Designing a nanobody against a Bacteroidota sorting domain protein

The target is a secretion system C-terminal sorting domain-containing protein from Bacteroidota.

Target sequence, possibly a single domain: MSVDNTPGAWSTIDMFTTLASKESVDFATETINNNVSVYPNPVRDVLTVELTTEVAQNTVVKVFDMSGRLVKQIQANAEIGVNNIAVNLSDVSAGVYQVQVFANDKLTHISKVSKQD

Starting nanobody, numbered sequentially along the chain: QVQLVESGGGLVQAGGSLKVSCAASGRTSRIVGVAWFRQAPGKEREFVSGIFINGITFYADSVKGRFTISRDNTKNTVSLQMDSLKPEDTAVYYCAAVERRGGPFVSPELYHYWGQGTQVTVSS

Predicted complex (target, then binder):
Amino acid sequence: MSVDNTPGAWSTIDMFTTLASKESVDFATETINNNVSVYPNPVRDVLTVELTTEVAQNTVVKVFDMSGRLVKQIQANAEIGVNNIAVNLSDVSAGVYQVQVFANDKLTHISKVSKQD
Amino acid sequence: QVQLVESGGGLVQAGGSLKVSCAASGRTSRIVGVAWFRQAPGKEREFVSGIFINGITFYADSVKGRFTISRDNTKNTVSLQMDSLKPEDTAVYYCAAVERRGGPFVSPELYHYWGQGTQVTVSS
Repeated sequence: MSVDNTPGAWSTIDMFTTLASKESVDFATETINNNVSVYPNPVRDVLTVELTTEVAQNTVVKVFDMSGRLVKQIQANAEIGVNNIAVNLSDVSAGVYQVQVFANDKLTHISKVSKQD
Repeated sequence: QVQLVESGGGLVQAGGSLKVSCAASGRTSRIVGVAWFRQAPGKEREFVSGIFINGITFYADSVKGRFTISRDNTKNTVSLQMDSLKPEDTAVYYCAAVERRGGPFVSPELYHYWGQGTQVTVSS
């Protein structure tokens, strides 16, 4: 050992490399509020967004068609417990729609719904 | 900061299959969606497919039934299996990711992070 010039800095570099690689975790999913139900699907006239929350929060529901057009936006103040937000789709065309639900300006739920005439 | 790296592009004959993959690294915990876009020469970048929170998937009409998007959260990868390929599918394929903001998922402007692209060429 006394003649070994192996530097201790090598071990320090390995430690930092290990810490940096641990920053890479699960992507594409972060569950903040998983108590959202969107129904019926298919829908003819009125879509219900049912939100169950443990905190009072501002809620926004946005509905996009597959061309990217915003066709509906509803704002609601969600209270603790079960909240039902009605989205009237009677005047939109049949097709597939993206439904996005926001809590305090952050996207928390995405649904795909089929609108029928 | 999130980095996206595509792989798996190449040359394939019409009717063949190819799988492209997107590996994500960095602070990915805020990513709520990953989508594939493609751009053929002289054309605008177009939405191909996306996978979002709760595993919800969307497909452009031109690829529905032929392409399958999937996610492996343990490897932080999103893959696009492309079957029954046609010359019209020839393009640079880009992986893109969106944080916890919303908007029209088919629009490139929504996406915060982009890979550098991988070429897919389908010969007749």

Every structure and outcome here reflects a computed prediction, and none is a laboratory measurement.

The first mutant is G103N, in the binder's CDR3 loop, where the glycine backbone hydrogen-bonds to target Q100. Should G103N be made, predicted recognition of the target will deteriorate sharply. No reliable binding pose emerges. Glycine probably allows a close approach or backbone shape that asparagine cannot match, and the starting design remains the incumbent.

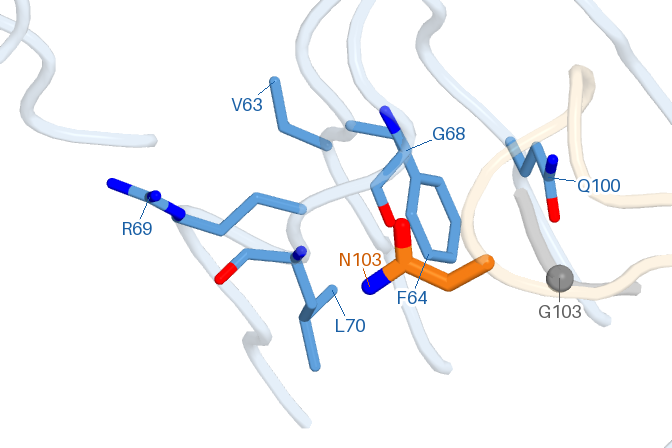
G103N laid onto the earlier pose, with the old side chain gray, the new one orange, and target residues including F64, G68 and Q100 blue. In every panel, a dashed line is a polar contact in that particular model; the text counts only contacts that most of the models share.

I53V shortens a CDR2 isoleucine that rests against target H109 and I110. Modelled binding after I53V is stronger, and this mutant becomes the incumbent. Valine keeps only the I110 contact, while the binder shifts to bring its F47 against target M66 and its I56 against target S111. A smaller hydrophobic side chain may let the wider surface settle better.

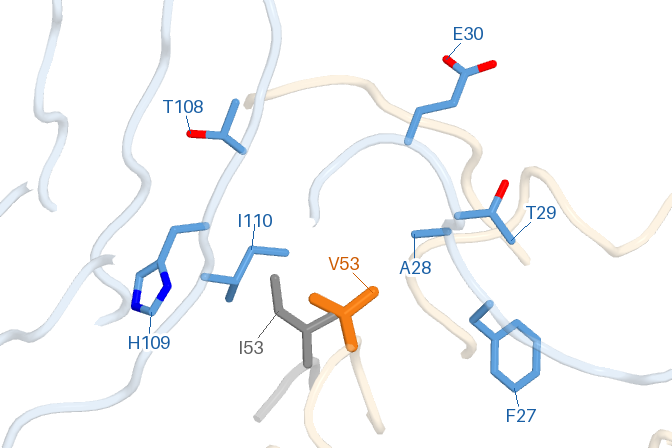
I53V with target residues including F27, H109 and I110.

G102M replaces a CDR3 glycine that grazes target Q100, F102 and L107. If the binder is given G102M, it is expected to bind the target far worse. The mutant cannot be placed with confidence, perhaps because methionine crowds the loop against the target.

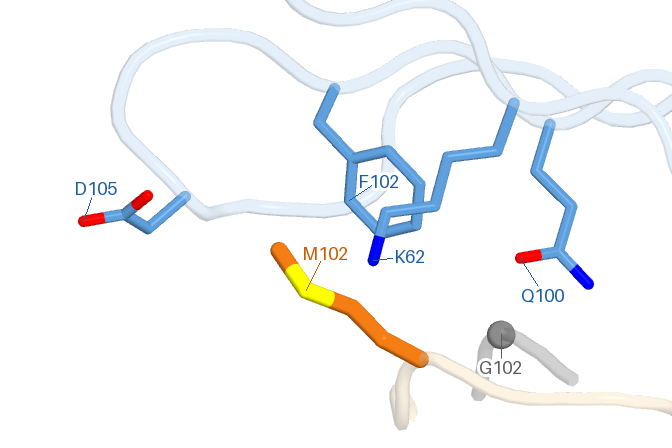
G102M with target K62, Q100, F102 and D105.

S29N+F52R changes a CDR1 serine that skims target E23, D26, F27 and T29, and a CDR2 phenylalanine lightly touching target Q98. Once this mutant is adopted, the binder is predicted to bind much more loosely. There is no dependable pose. Arginine's charge may be unwelcome at position 52, but the two effects cannot be separated.

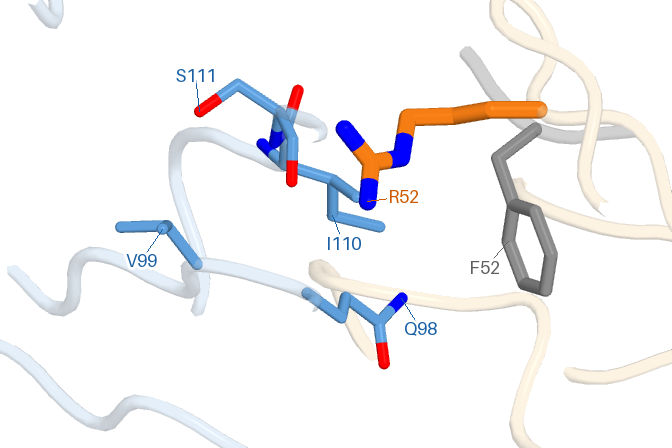
F52R laid onto the earlier pose, with target Q98, V99, I110 and S111.

N54G removes a CDR2 side chain in marginal contact with target H109 and I110. Following N54G, the target is expected to be bound better than by the incumbent, so the mutation is kept. Glycine makes no consistent contact itself. The pose moves, adding packing of binder V32 on target I110, binder I56 on target K112 and binder F105 on target F64, although binder R100 loses its salt bridge to target E30. Glycine's backbone freedom plausibly lets other residues fit more closely.

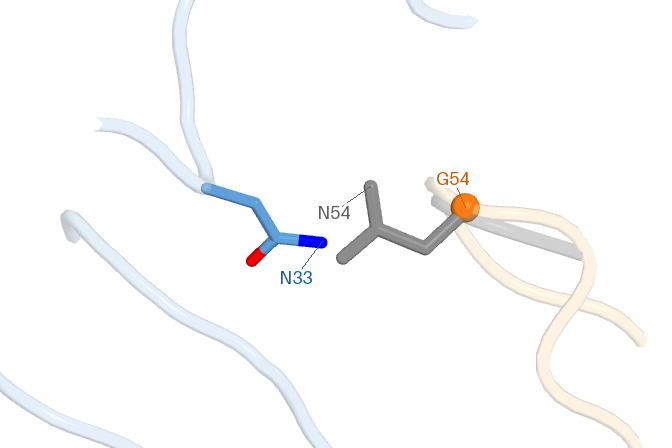
N54G with target N33, the old binder laid onto the new pose.

F52Y+V106T introduces two hydroxyl groups. Binder F52 now lies against target I110, and V106, in CDR3, against target M66 and S67. Should both mutations be made, computed recognition will improve, and the pair joins the incumbent. Y52 only brushes target Q98 and I110, whereas T106 keeps the packing on target M66 and hydrogen-bonds to the backbone of M66 and G68. A shift also brings binder F58 against target Y97. Threonine, shaped like valine but polar, seems suited to this target loop, though neither mutation is tested alone.

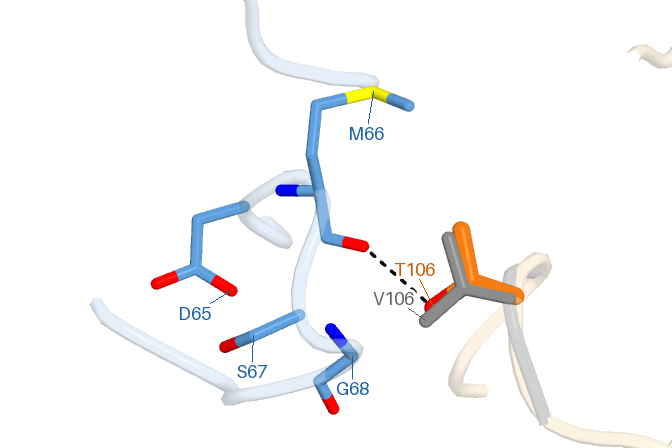
V106T with target D65, M66, S67 and G68.

R100T replaces a CDR3 arginine that leans on target L107 and hydrogen-bonds to its backbone. Predicted binding after R100T is weaker. Threonine meets target T31 instead, and the repositioned binder loses the contact between its N76 and target F27. Threonine probably lacks the reach to hold the strand carrying L107.

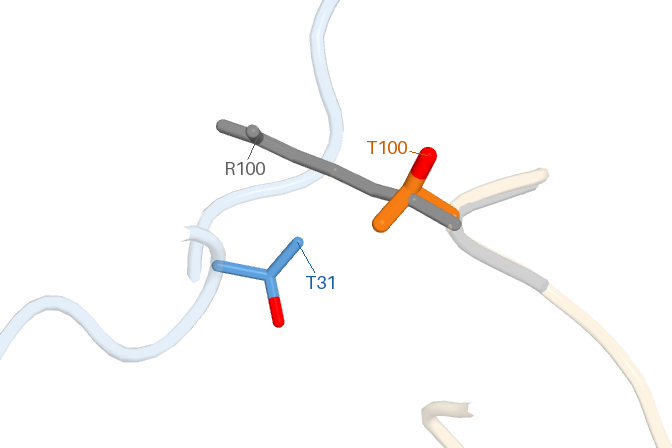
R100T with target T31, the old binder laid onto the new pose.

F105Y adds a hydroxyl to a CDR3 ring seated against target F64, M66 and Q98. If given F105Y, the binder is predicted to bind far worse. Tyrosine retains F64 and Q98 and hydrogen-bonds to the backbone of target D65, while binder T106 gains a bond to the backbone of target S67. However, binder positions 47, 105 and 106 all lose their hold on target M66. The new hydrogen bonds apparently cannot repay that loss.

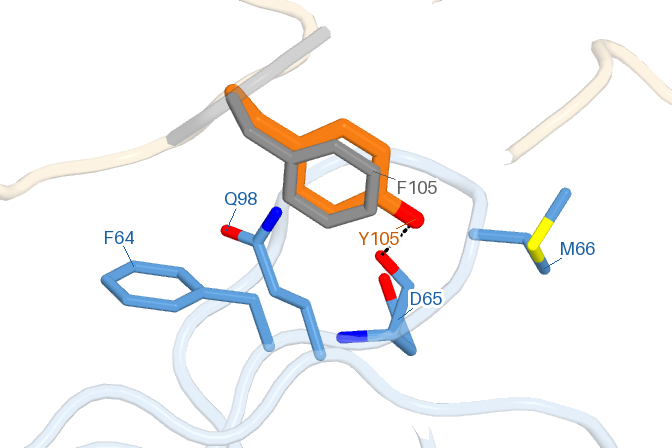
F105Y with target F64, D65, M66 and Q98.

G102L puts a branched hydrophobic residue in place of the glycine just touching target Q100, F102 and L107. Once G102L is adopted, the modelled binder holds the target much more loosely. Leucine does pack against target Q100, L107 and I110, and binder T106 gains a bond to the target S67 backbone. But the pose changes, and binder R100 loses both its packing and its hydrogen bond at target L107. Filling this space seems to displace more valuable interactions.

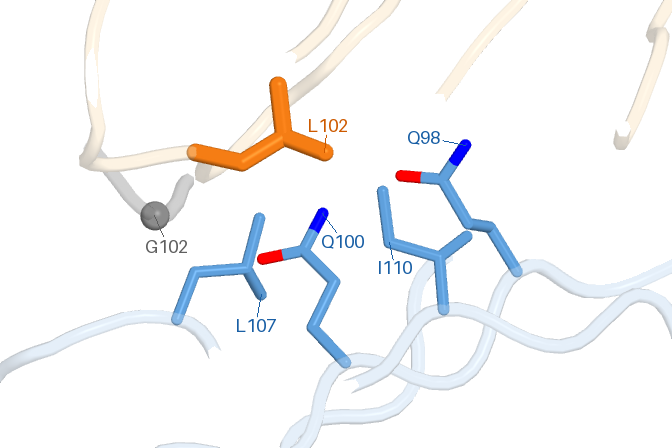
G102L with target Q98, Q100, L107 and I110, the old binder laid onto the new pose.

G103D places an acidic side chain on the glycine whose backbone bonds to target Q100. Following G103D, the target is predicted to be bound far worse than by the incumbent. As with asparagine, no trustworthy pose appears. Since neutral and charged replacements fare alike, space or backbone geometry is a likelier cause than charge.

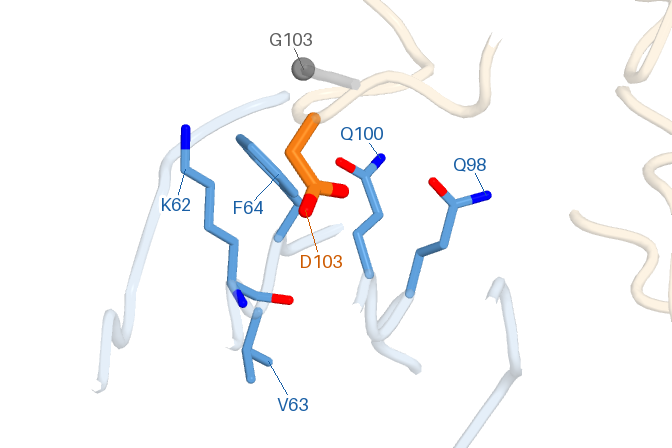
G103D laid onto the earlier pose, with target K62, V63, F64, Q98 and Q100.

G54N+G102E restores asparagine at a CDR2 position with no consistent contact, and gives glutamate to the glycine bordering target Q100, F102 and L107. Should these mutations be made, predicted recognition will deteriorate greatly. The binder's placement becomes uncertain. Earlier designs tolerate N54, so suspicion falls mainly on the glutamate, but both may contribute.

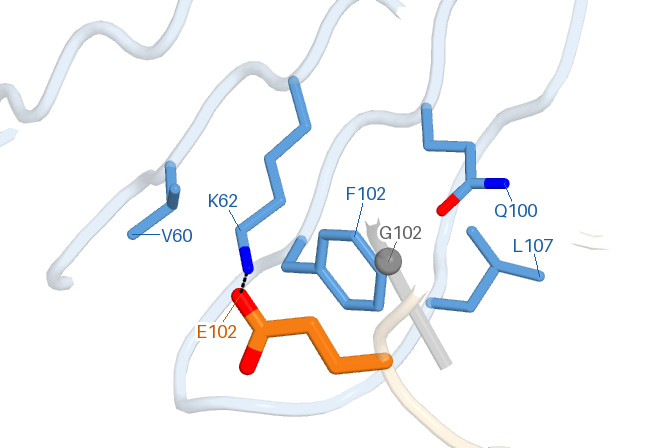
G102E with target V60, K62, Q100, F102 and L107.

Y52G removes the CDR2 ring that brushes target Q98 and I110. Computed binding after Y52G is much weaker. No convincing pose remains, which such light contacts do not explain. The ring may support the shape of the binder's own loops.

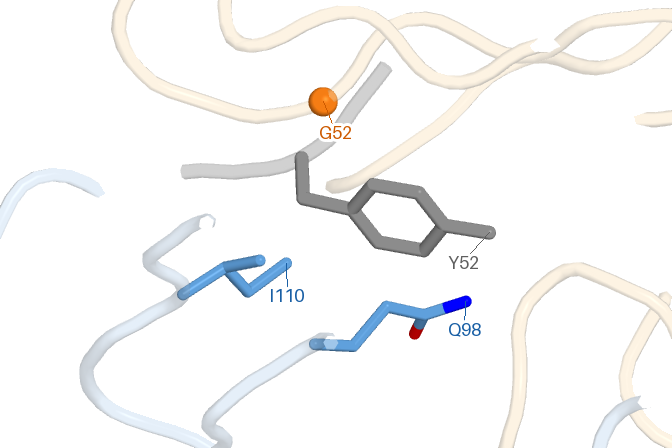
Y52G with target Q98 and I110.

I31S makes a CDR1 residue resting on target A28 small and polar. If the binder is given I31S, it is expected to bind worse. Serine only skims target A28, T29 and E30. As the binder shifts, its R71 leaves target F27 and its R100 releases target L107. Isoleucine's hydrophobic bulk probably steadies this side of the interface.

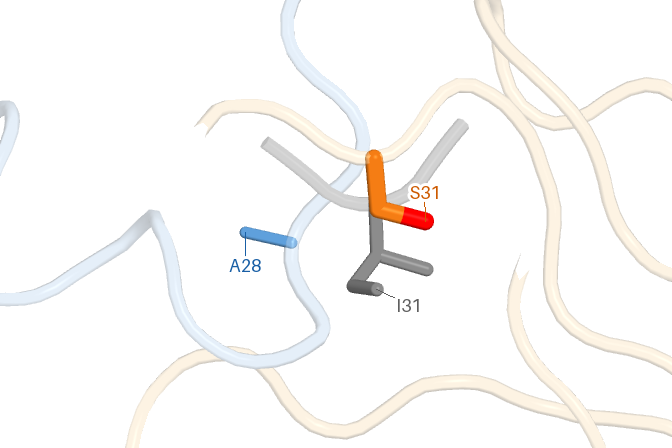
I31S with target A28.

F105W enlarges the ring that sits against target F64, M66 and Q98. Once F105W is adopted, the binder is predicted to bind far more loosely. Tryptophan lies against target Q98, Q100 and I110, giving up F64 and M66. Binder R100 trades packing on target L107 for E30, and binder F47 and F58 lose target M66 and Y97, respectively. The larger ring seems unable to occupy phenylalanine's place.

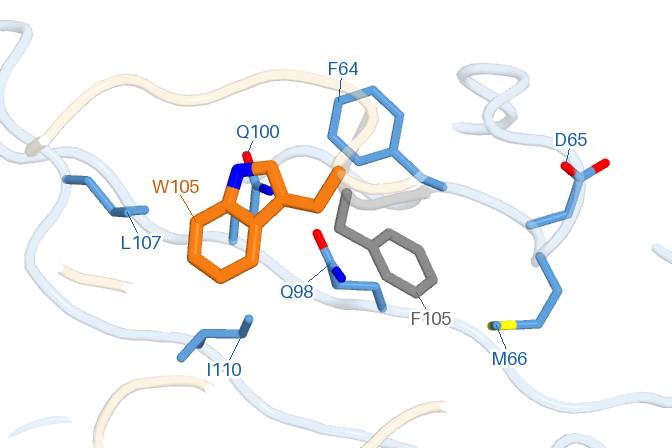
F105W with target residues including F64, M66, Q98, Q100 and I110.

F58Y adds a hydroxyl to the CDR2 ring that contacts target M66, V96, Y97, Q98 and K112. Following F58Y, the target is expected to be bound far worse than by the incumbent. Tyrosine exchanges packing on target Y97 for a hydrogen bond to its backbone and keeps the other contacts, while binder R100 loses its grip on target L107. Burying a hydroxyl may cost more than the bond returns, though the local contacts hardly explain so large an effect.

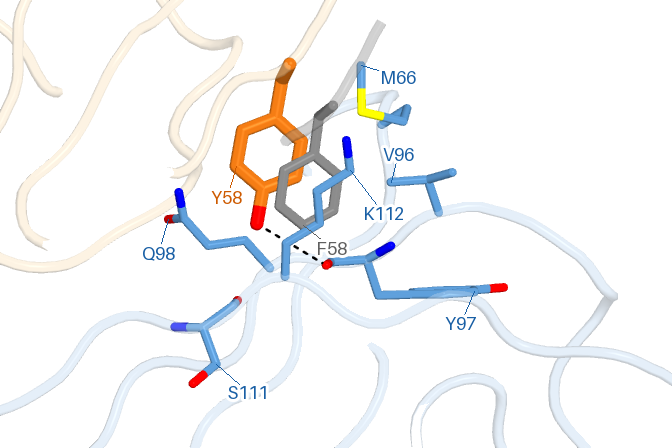
F58Y with target M66, V96, Y97, Q98, S111 and K112.

The best design overall carries F52Y+I53V+N54G+V106T. Its interface is modelled with confidence, and it is predicted to bind far better than the starting nanobody.

Final sequence: QVQLVESGGGLVQAGGSLKVSCAASGRTSRIVGVAWFRQAPGKEREFVSGIYVGGITFYADSVKGRFTISRDNTKNTVSLQMDSLKPEDTAVYYCAAVERRGGPFTSPELYHYWGQGTQVTVSS

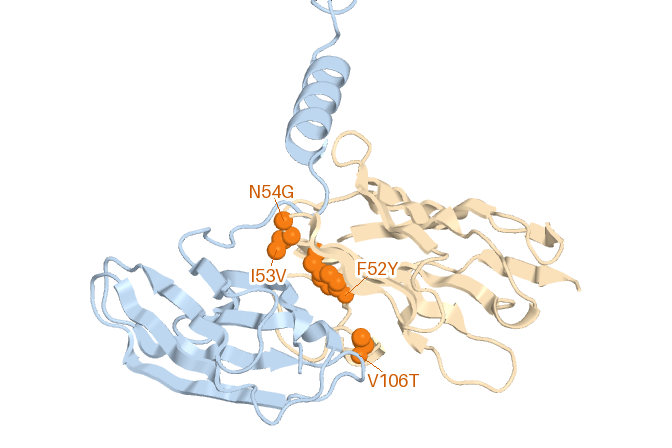
The whole final complex, with the target pale blue, the binder pale orange and the side chains that differ from the start as orange spheres.

The predictions favor a binder that covers target F64, M66 and Q98 with phenylalanines at positions 58 and 105, supported by framework F47 and by a T106 that bonds to the target's loop backbone. They favor arginine at binder position 100 to reach target L107, and hydrophobic isoleucine at 31 against target A28, with framework residues gathered around target F27. In CDR2 they prefer an aromatic ring at 52, a compact valine at 53 against target I110, and glycine at 54.

They disfavor adding side chains to binder glycines 102 and 103, shortening residues 31, 52 or 100 to small polar residues or glycine, and putting tyrosine at 58 or 105 or tryptophan at 105. In these models, an extra contact or hydrogen bond is not worth loosening the hold on target M66 or L107.